# Designing an antibody Fv against a (2Fe-2S)-binding protein

The target is a (2Fe-2S)-binding protein from Betaproteobacteria.

Target sequence: MPIVKFIDLEGAEHTVEAEIGQSVMQVGIANLVPDLVSECGGNCACASCHALVDEGWLDRLEPPQQLEADMLTCVQDYRSNSRLTCQIKMRPELDGLIVRVVNNGY

Starting heavy and light chains, each numbered sequentially: VH: QVQLVESGGGLVQPGGSLRLSCAASGFDMSRSVVSWVRQAPGKGLEWVSAIIGRGGSPYYADSVKGRFTISRDNSKNTLYLQMNSLRAEDTAVYYCARRGIRFDSPGAFDVWGQGTLVTVSS VL: QSALTQPASVSGSPGQSITISCTGTSSDIGGGNSVSWYQQHPGKAPKLMIYGVSNRASGVSNRFSGSKSGNTASLTISGLQAGDEADYYCSSVVANTAEIVFGTGTKVEIK

The predicted pose of the binder on its target:
């Protein structure tokens, strides 16, 4: 099973196993990673699952689709490595993926 | 005070055009998802169009594609709906609505204008 | 885009509880989709009541609660009051699109 490392707002690491086909959001929520939520259910209807993908991993992901890219421009702290974690599906090639949780507040 | 105020509704003949406006106050439209939702008299709500993000990407319901154009003027914090080739079935109250992004009701329309009536009648 | 199915009307007596159903498919309700509910009094704009299936919007009474099972979402109003007479609409996002689908609407009547 591929492993995902979440880095929370305090800098603590949460190394968790993911099922193939789960979204990174689902993995984080199921493993109680702090401050990672999605109130819109992971349908790209909001940006509450926004996080930063480690720059070393960014090129291994498919670029965001147009709707995700548009939604990301609505967040205050948008960066070049910003993703909506509901849009990243776990697969074997992402074993060791590193994701940093952001403060999705005002 | 977050507020949306629509204007520009009226009576128009089939095939005609109207331009609706929605003025926003209390938030920045360019960092938001702002939509048009309509309601025919005595009928339910129907999503029409949205404009998303800083680049102002437009999205349309199939029923209005090619006839309606959504746009935004960021300097006036105002959303527009240009409606061309109007049909009787476009008769409705047109609402402007903001969709929540992160913490304030994400994914749902948390702010609505009062609506503006468009009547398409010969 | 097909509207979500709601009963045309639901009625109850003051103080009772009622439930409004909202039925769709796996692509708009059943696939983990977020559901919202709106109240609309005659001549007024809709007001958000519930978002994210079960979260109450700010200032909404705890008499309103939402839930979902399979392809059906539900809004429950407990302790019915005269001010609850209105039309109620469910709504969902079509998965991974900008498209929003609304329910057909339910008139709540107090008898």
């Amino acid at each position: 099973m591929p492993i995902v490392k979440f880095i929370d707002l305090e800098g603590a690491e949460h190394t968790v196993e993911a099922e193939i086909g789960q979204s990174v959001m689902q993995v984080g929520i199921a493993n109680l990673v702090p401050d990672l939520v999605s109130e819109c259910g992971g349908n790209c209807a909001c940006a509450s699952c926004h996080a930063l993908v480690d720059e070393g991993w960014l090129d291994r992901l498919e670029p965001p689709q147009q709707l995700e890219a548009d939604m990301l421009t609505c967040v205050q702290d948008y960066r070049s490595n910003s993703r909506l974690t509901c849009q990243i599906k776990m697969r074997p090639e992402l074993d060791g993926l590193i994701v940093r949780v952001v403060n999705n507040g005002y | 005070q977050v507020q949306l105020v629509e204007s520009g509704g009226g009576l128009v003949q089939p095939g005609g055009s109207l331009r609706l406006s929605c003025a926003a106050s209390g938030f920045d439209m360019s960092r938001s998802v702002v939509s048009w939702v309509r309601q025919a008299p005595g009928k339910g709500l129907e999503w029409v169009s949205a404009i998303i993000g800083r680049g102002g990407s437009p999205y349309y319901a199939d029923s209005v594609k090619g006839r309606f154009t959504i746009s935004r003027d960021n300097s006036k914090n105002t959303l527009y709906l240009q409606m061309n080739s109007l049909r009787a079935e476009d008769t409705a109250v047109y609402y402007c609505a903001r969709r929540g992004i992160r913490f304030d009701s994400p994914g749902a329309f948390d702010v609505w204008g009062q609506g503006t009536l468009v009547t398409v009648s010969s | 885009q097909s509207a979500l199915t709601q009963p045309a009307s639901v009625s109850g007596s003051p103080g009772q509880s009622i439930t409004i159903s909202c039925t769709g498919t796996s692509s708009d309700i059943g696939g983990g989709n977020s559901v919202s509910w709106y109240q609309q009094h005659p001549g007024k704009a809709p007001k958000l009541m519930i978002y994210g299936v079960s979260n109450r919007a700010s200032g909404v009474s705890n008499r309103f609660s939402g839930s979902k099972s399979g392809n059906t979402a539900s809004l429950t109003i407990s302790g019915l009051q005269a001010g609850d007479e209105a039309d109620y609409y469910c709504s969902s996002v079509v998965a991974n699109t900008a498209e929003i689908v609304f329910g057909t609407g339910t008139k709540v009547e107090i008898k």

Every structure and every effect on binding here comes from computational prediction, not measurement.

## Round 1: Heavy p.Arg31Met

Heavy Arg31, in CDR-H1, only grazes target Cys74 and Gln76. Would we expect p.Arg31Met to bind less well than the starting design?

No, we would expect better binding, and this variant becomes the incumbent. Met31 rests against target Gln76, and heavy Arg54 gains a hydrogen bond to the backbone of target Val75. Shedding a poorly engaged charge may matter more than the new packing.

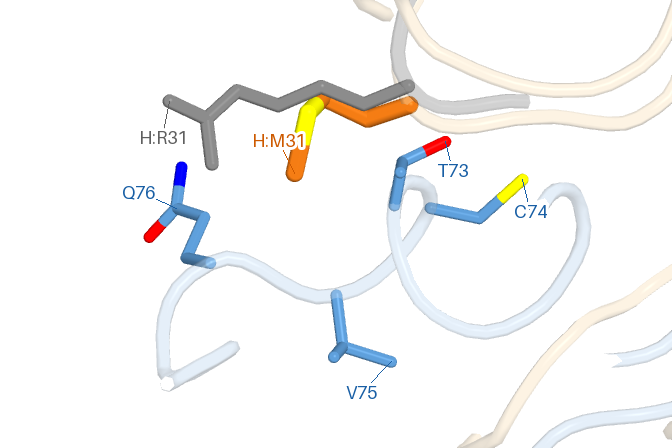
Heavy p.Arg31Met, with the old side chain gray, the new one orange, and target Thr73 through Gln76 blue. The close-ups each come from a single predicted structure, whose polar contacts are dashed; the text follows the consensus of the predictions, so the two can differ.

## Round 2: Heavy p.Arg102Pro

In CDR-H3, heavy Arg102 lies against target Ala47, Ser48, Val75 and Asn104, forms a salt bridge with Asp77, and hydrogen-bonds to the Asn103 backbone. Does p.Arg102Pro disrupt association with the target?

Yes, predicted association suffers, and the incumbent stays. Pro102 meets target Ala47 and Tyr106 but gives up arginine's other partners, while heavy Ile101 loses its backbone bond to target Ala47. Proline's rigid ring probably distorts this stretch of loop.

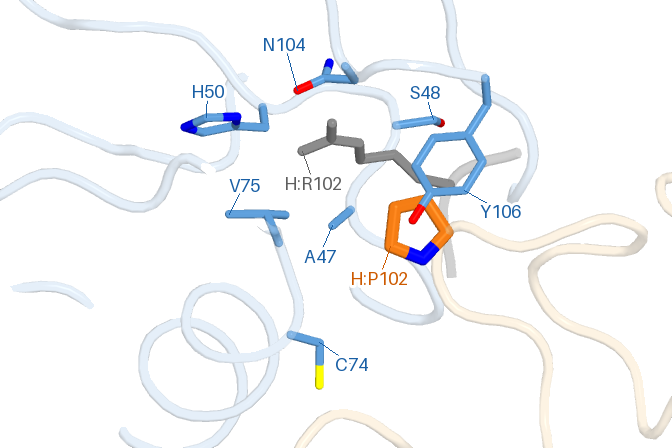
Heavy p.Arg102Pro among target residues including Ala47, Ser48, Asn104 and Tyr106.

## Round 3: Heavy p.Arg102Met and light p.Gly32Tyr

Heavy Arg102 still has its salt bridge, and light Gly32, in CDR-L1, bonds through its backbone to target Asn43. Do heavy p.Arg102Met and light p.Gly32Tyr make the binder stickier?

Yes, it is predicted to be stickier, and both mutations carry forward. Met102 gives up the salt bridge but stays against target Ala47, Ser48 and Asn104. Tyr32 covers target Gly41, Gly42 and Asn43, and light Asn33 takes over from light Ser34 in bonding to the backbone of target Cys40. A flat ring plausibly suits a glycine-rich surface, but neither mutation can be credited alone.

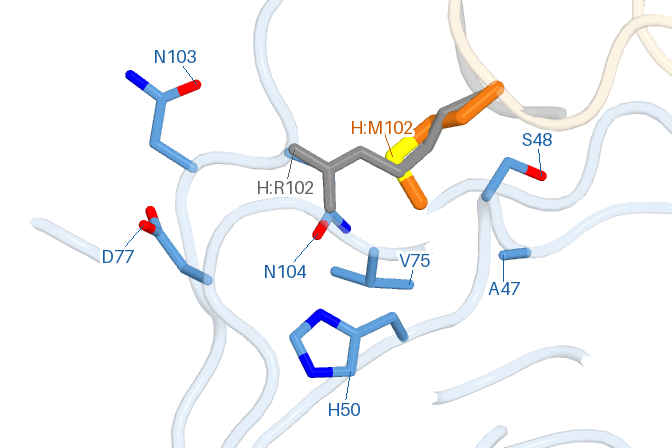
Heavy p.Arg102Met near target Ala47, Ser48, Asp77 and Asn104.

## Round 4: Heavy p.Met31Asn

Heavy Met31 leans on target Gln76. Should we anticipate weaker binding from p.Met31Asn?

No, comparable binding is anticipated, so methionine remains. The shorter, polar Asn31 merely brushes target Cys74, which suggests that the packing against Gln76 is dispensable.

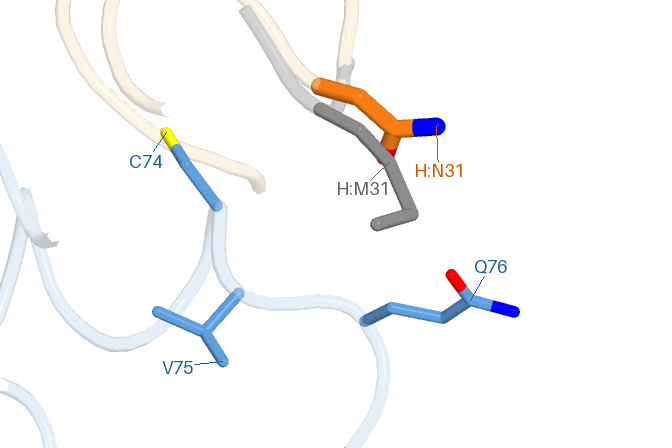
Heavy p.Met31Asn beside target Cys74, Val75 and Gln76.

## Round 5: Heavy p.Met102Glu

Heavy Met102 nestles against target Ala47, Ser48 and Asn104. Does p.Met102Glu interfere with association?

Yes, the modelled association is weaker, and Met102 is kept. Glu102 touches target Ala47 and Val75 but, like proline, misses Ser48 and Asn104. A negative charge may also be unwelcome where arginine could reach target Asp77.

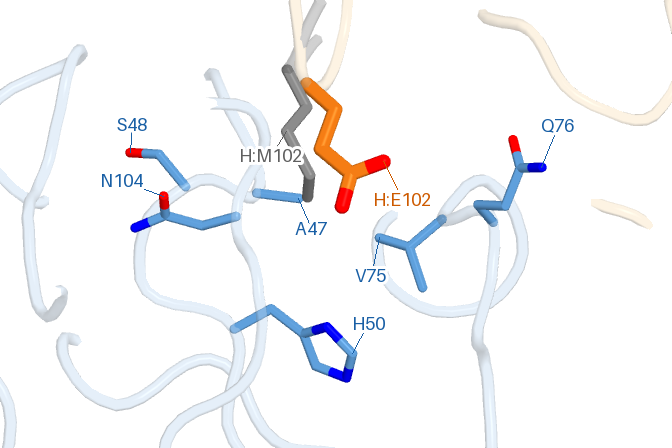
Heavy p.Met102Glu with target Ala47, Ser48, Val75 and Asn104.

## Round 6: Heavy p.Ile52Met and p.Arg54Gln

In CDR-H2, heavy Ile52 sits against target Asp70 and Met71. Heavy Arg54 rests on target Thr73 and hydrogen-bonds with it and the Val75 backbone. Do p.Ile52Met and p.Arg54Gln together give a stickier binder?

No, the prediction is for a far less sticky one, and both are dropped. Met52 trades target Met71 for Leu67, while Gln54 holds Thr73 but loses Val75. Heavy Arg99 also stops packing against target Ala45. Branched isoleucine may fit this helix better than flexible methionine, though the pair prevents a firm assignment.

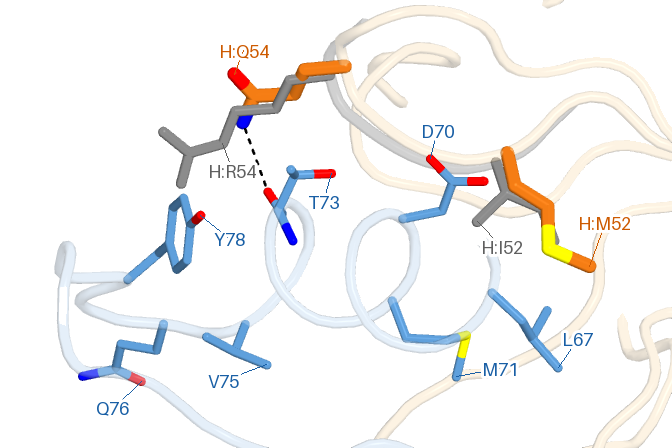
Heavy p.Ile52Met and p.Arg54Gln with target Leu67, Asp70, Met71, Thr73 and Val75.

## Round 7: Light p.Ala98Asn

Light Ala98, in CDR-L3, makes only glancing contact with target Leu67. Would we expect p.Ala98Asn to bind less well than the incumbent?

Yes, weaker binding is expected, so alanine stays. Asn98 engages target Leu67 no better, and light Asn96 loses its packing against target Asn43. The larger, polar side chain may unsettle the loop around it.

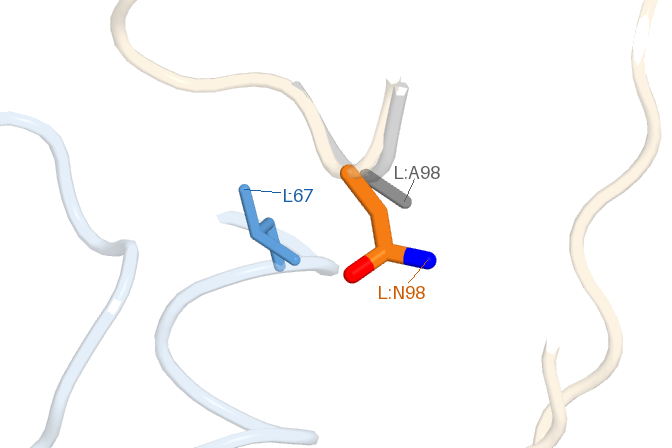
Light p.Ala98Asn next to target Leu67.

## Round 8: Heavy p.Phe103His

In the incumbent's CDR-H3, heavy Phe103 scarcely reaches target Asn104. Does p.Phe103His disrupt association?

No, association is predicted to improve, giving a new incumbent. His103 lies against target Gly105 and Tyr106, hydrogen-bonds to the Asn104 backbone, and bonds through its own backbone to target Glu39. Histidine keeps a flat ring while adding polar nitrogens, which probably suits the exposed backbone of this target loop.

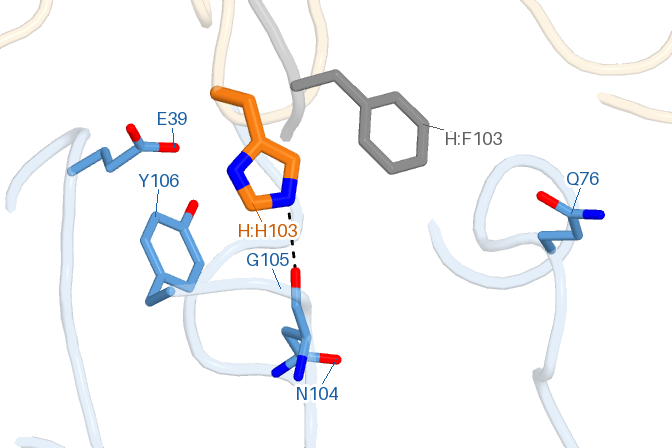
Heavy p.Phe103His with target Glu39, Asn104, Gly105 and Tyr106.

## Round 9: Heavy p.Met31Arg and p.Pro106Phe

Heavy Met31 contacts target Gln76, and heavy Pro106, in CDR-H3, rests on target Glu39. Is the binder stickier with p.Met31Arg and p.Pro106Phe?

No, it is computed to be less sticky, and neither is kept. Arg31 only skims the target, whereas Phe106 reaches target Glu39, Cys40 and Cys46. Added contact is thus no guarantee of improvement. The cost could come from restoring arginine, from losing proline's hold on the loop's shape, or from both.

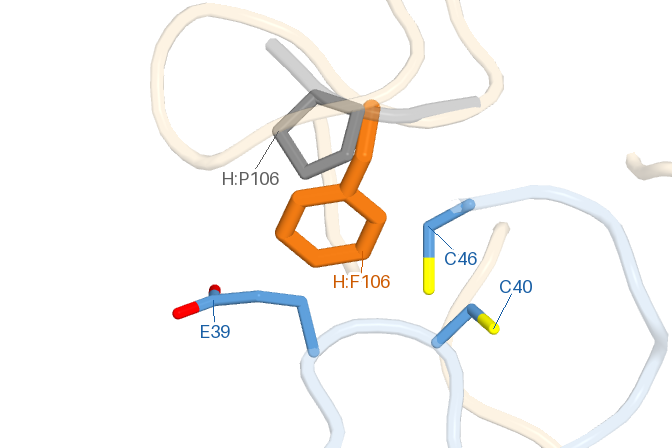
Heavy p.Pro106Phe beside target Glu39, Cys40 and Cys46.

## Round 10: Light p.Asn33Arg and p.Asn96His

Light Asn33, in CDR-L1, and light Asn96, in CDR-L3, lie against target Cys40 and Asn43 respectively, each bonded backbone to backbone. Asn96 also hydrogen-bonds to target Gln87. Should we anticipate poorer binding from p.Asn33Arg with p.Asn96His?

Yes, far poorer binding is anticipated, and the incumbent stands. Arg33 shifts to target Asn43, His96 finds no lasting partner, and light Tyr32 slips off target Gly42 and Asn43. Together, the bulkier side chains seem to upset the light chain's fit along this loop.

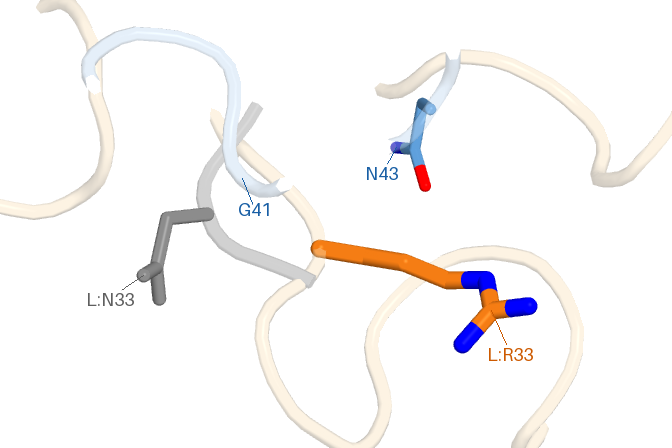
Light p.Asn33Arg near target Gly41 and Asn43, with the old binder overlaid on the new pose.

## Round 11: Heavy p.Gly100Tyr

Heavy Gly100, in CDR-H3, just brushes target Ala45. Does p.Gly100Tyr disturb association?

Yes, the predicted disruption is large, so glycine remains. Tyr100 makes no consistent target contact, heavy Met102 leaves target Ser48, and heavy His103 loses its bond to target Glu39. The loop probably needs glycine's small size or backbone freedom to place those neighbors.

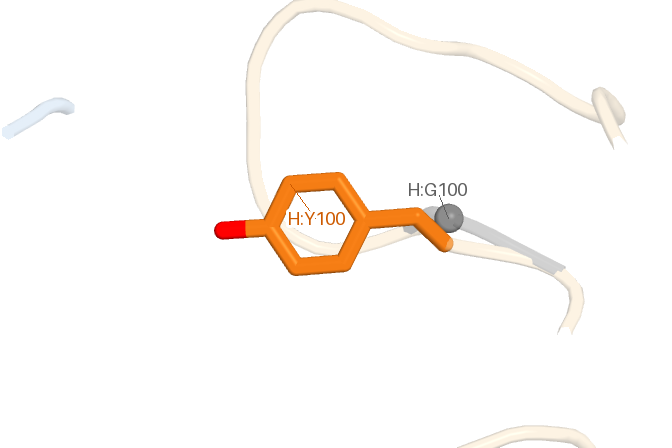
Heavy p.Gly100Tyr, with no target residue close enough to draw.

## Round 12: Heavy p.Met31Arg and light p.Asn55Lys

Heavy Met31 still meets target Gln76, while light Asn55, in CDR-L2, has no stable partner on the target. Do heavy p.Met31Arg and light p.Asn55Lys add stickiness?

No, the variant is modelled as about equally sticky, and the incumbent is retained. Arg31 grazes target Thr73, Cys74 and Gln76, and Lys55 just reaches target Glu39. Weak attraction to that glutamate might offset a cost from arginine, or both effects might be small here.

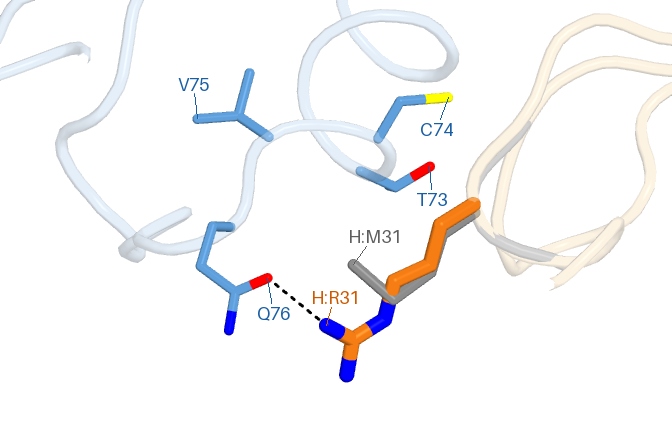
Heavy p.Met31Arg alongside target Thr73 through Gln76.

## Round 13: Light p.Asn96Glu

Light Asn96 holds target Asn43 by packing and a backbone bond, and hydrogen-bonds to target Gln87. Would we expect p.Asn96Glu to weaken binding?

No, similar binding is expected, and Asn96 stays. Glu96 reproduces all these interactions, so keeping them appears to matter more than keeping a neutral side chain.

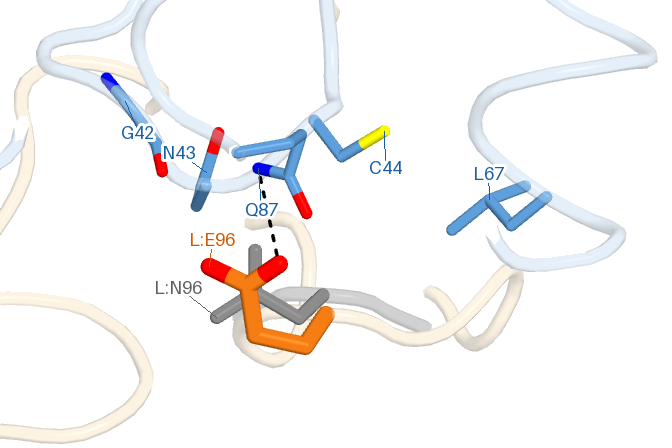
Light p.Asn96Glu with target Gly42, Asn43, Cys44 and Gln87.

## Round 14: Light p.Ala95Ser and p.Thr97Ala

In CDR-L3, light Ala95 and Thr97 both skim target Asn43, and Thr97 also brushes target Leu67. Do p.Ala95Ser and p.Thr97Ala disrupt association?

Yes, computed association weakens, and both are discarded. The new residues make the same faint contacts, but light Asn96, between them, no longer sits snugly against target Asn43. As in round 7, its neighbors seem to matter by positioning it.

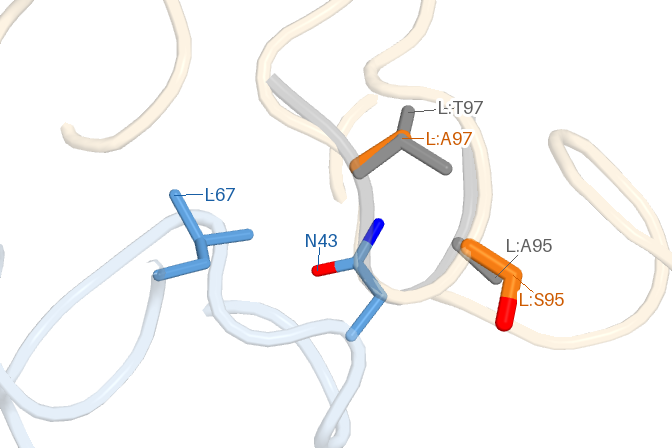
Light p.Ala95Ser and p.Thr97Ala near target Asn43 and Leu67.

## Round 15: Heavy p.Arg54Lys

Heavy Arg54 rests on target Thr73, bonds to it through its own backbone, and reaches the backbones of target Thr73 and Val75 with its side chain. Does p.Arg54Lys make the binder stickier?

No, predicted stickiness is about the same, so arginine stays. Lys54 keeps the packing and its backbone bond but loses the side-chain bonds, while heavy Met31 gains contact with target Cys74. Either those bonds contribute little or the new contact compensates.

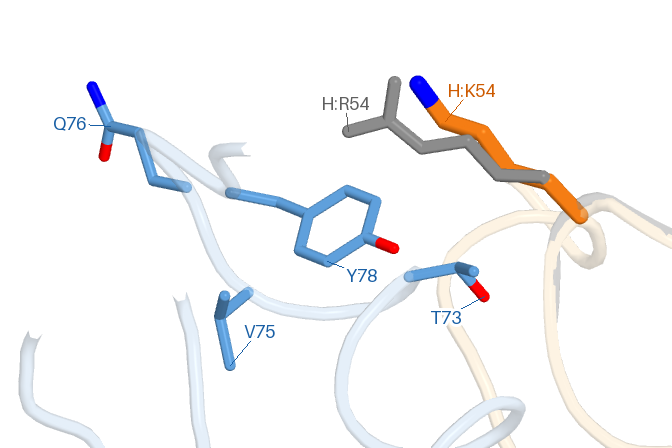
Heavy p.Arg54Lys with target Thr73, Val75, Gln76 and Tyr78.

## What does this target want from a binder?

The best design is the incumbent from round 8, carrying heavy p.Arg31Met, p.Arg102Met and p.Phe103His with light p.Gly32Tyr. It is predicted to bind far better than the start, through a confidently modelled interface.

Final sequence: VH: QVQLVESGGGLVQPGGSLRLSCAASGFDMSMSVVSWVRQAPGKGLEWVSAIIGRGGSPYYADSVKGRFTISRDNSKNTLYLQMNSLRAEDTAVYYCARRGIMHDSPGAFDVWGQGTLVTVSS VL: QSALTQPASVSGSPGQSITISCTGTSSDIGGYNSVSWYQQHPGKAPKLMIYGVSNRASGVSNRFSGSKSGNTASLTISGLQAGDEADYYCSSVVANTAEIVFGTGTKVEIK

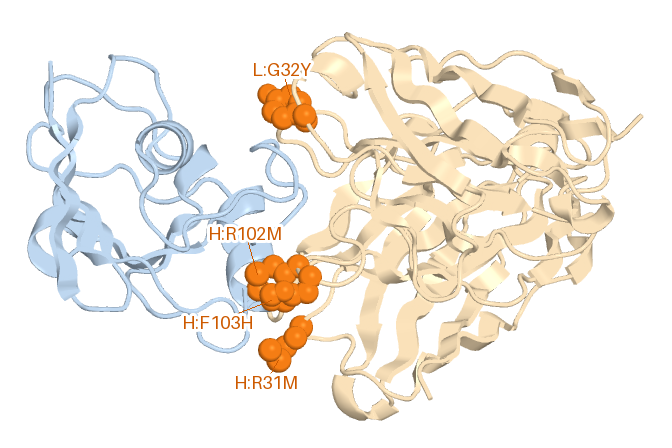
The final complex, with the target pale blue, the binder pale orange, and side chains that differ from the start as orange spheres.

In CDR-H3, the predictions favor hydrophobic heavy Ile101 against target Met71 and Cys74, bonded to the Ala47 backbone, with heavy Arg99 bonding to target Ala45. They favor a long, flexible side chain such as methionine at heavy 102, and a polar ring at heavy 103. Along the target helix from Leu67 to Cys74, the favored design keeps branched heavy Ile52, the hydroxyls of heavy Ser57 and Tyr59 toward target Asp70, and a basic residue at heavy 54. Methionine and asparagine both serve at heavy 31.

On the light chain, the predictions favor a close fit along target Cys40 through Asn43, supplied by the Tyr32 ring, the Asn33 backbone, and asparagine or glutamate at position 96.

They disfavor bulk at heavy 100, proline or glutamate at heavy 102, and the paired replacements tried at heavy 52 and 54 and at light 33 and 96. They also argue for care around light 95, 97 and 98, because residues that hardly meet the target may be positioning the ones that do.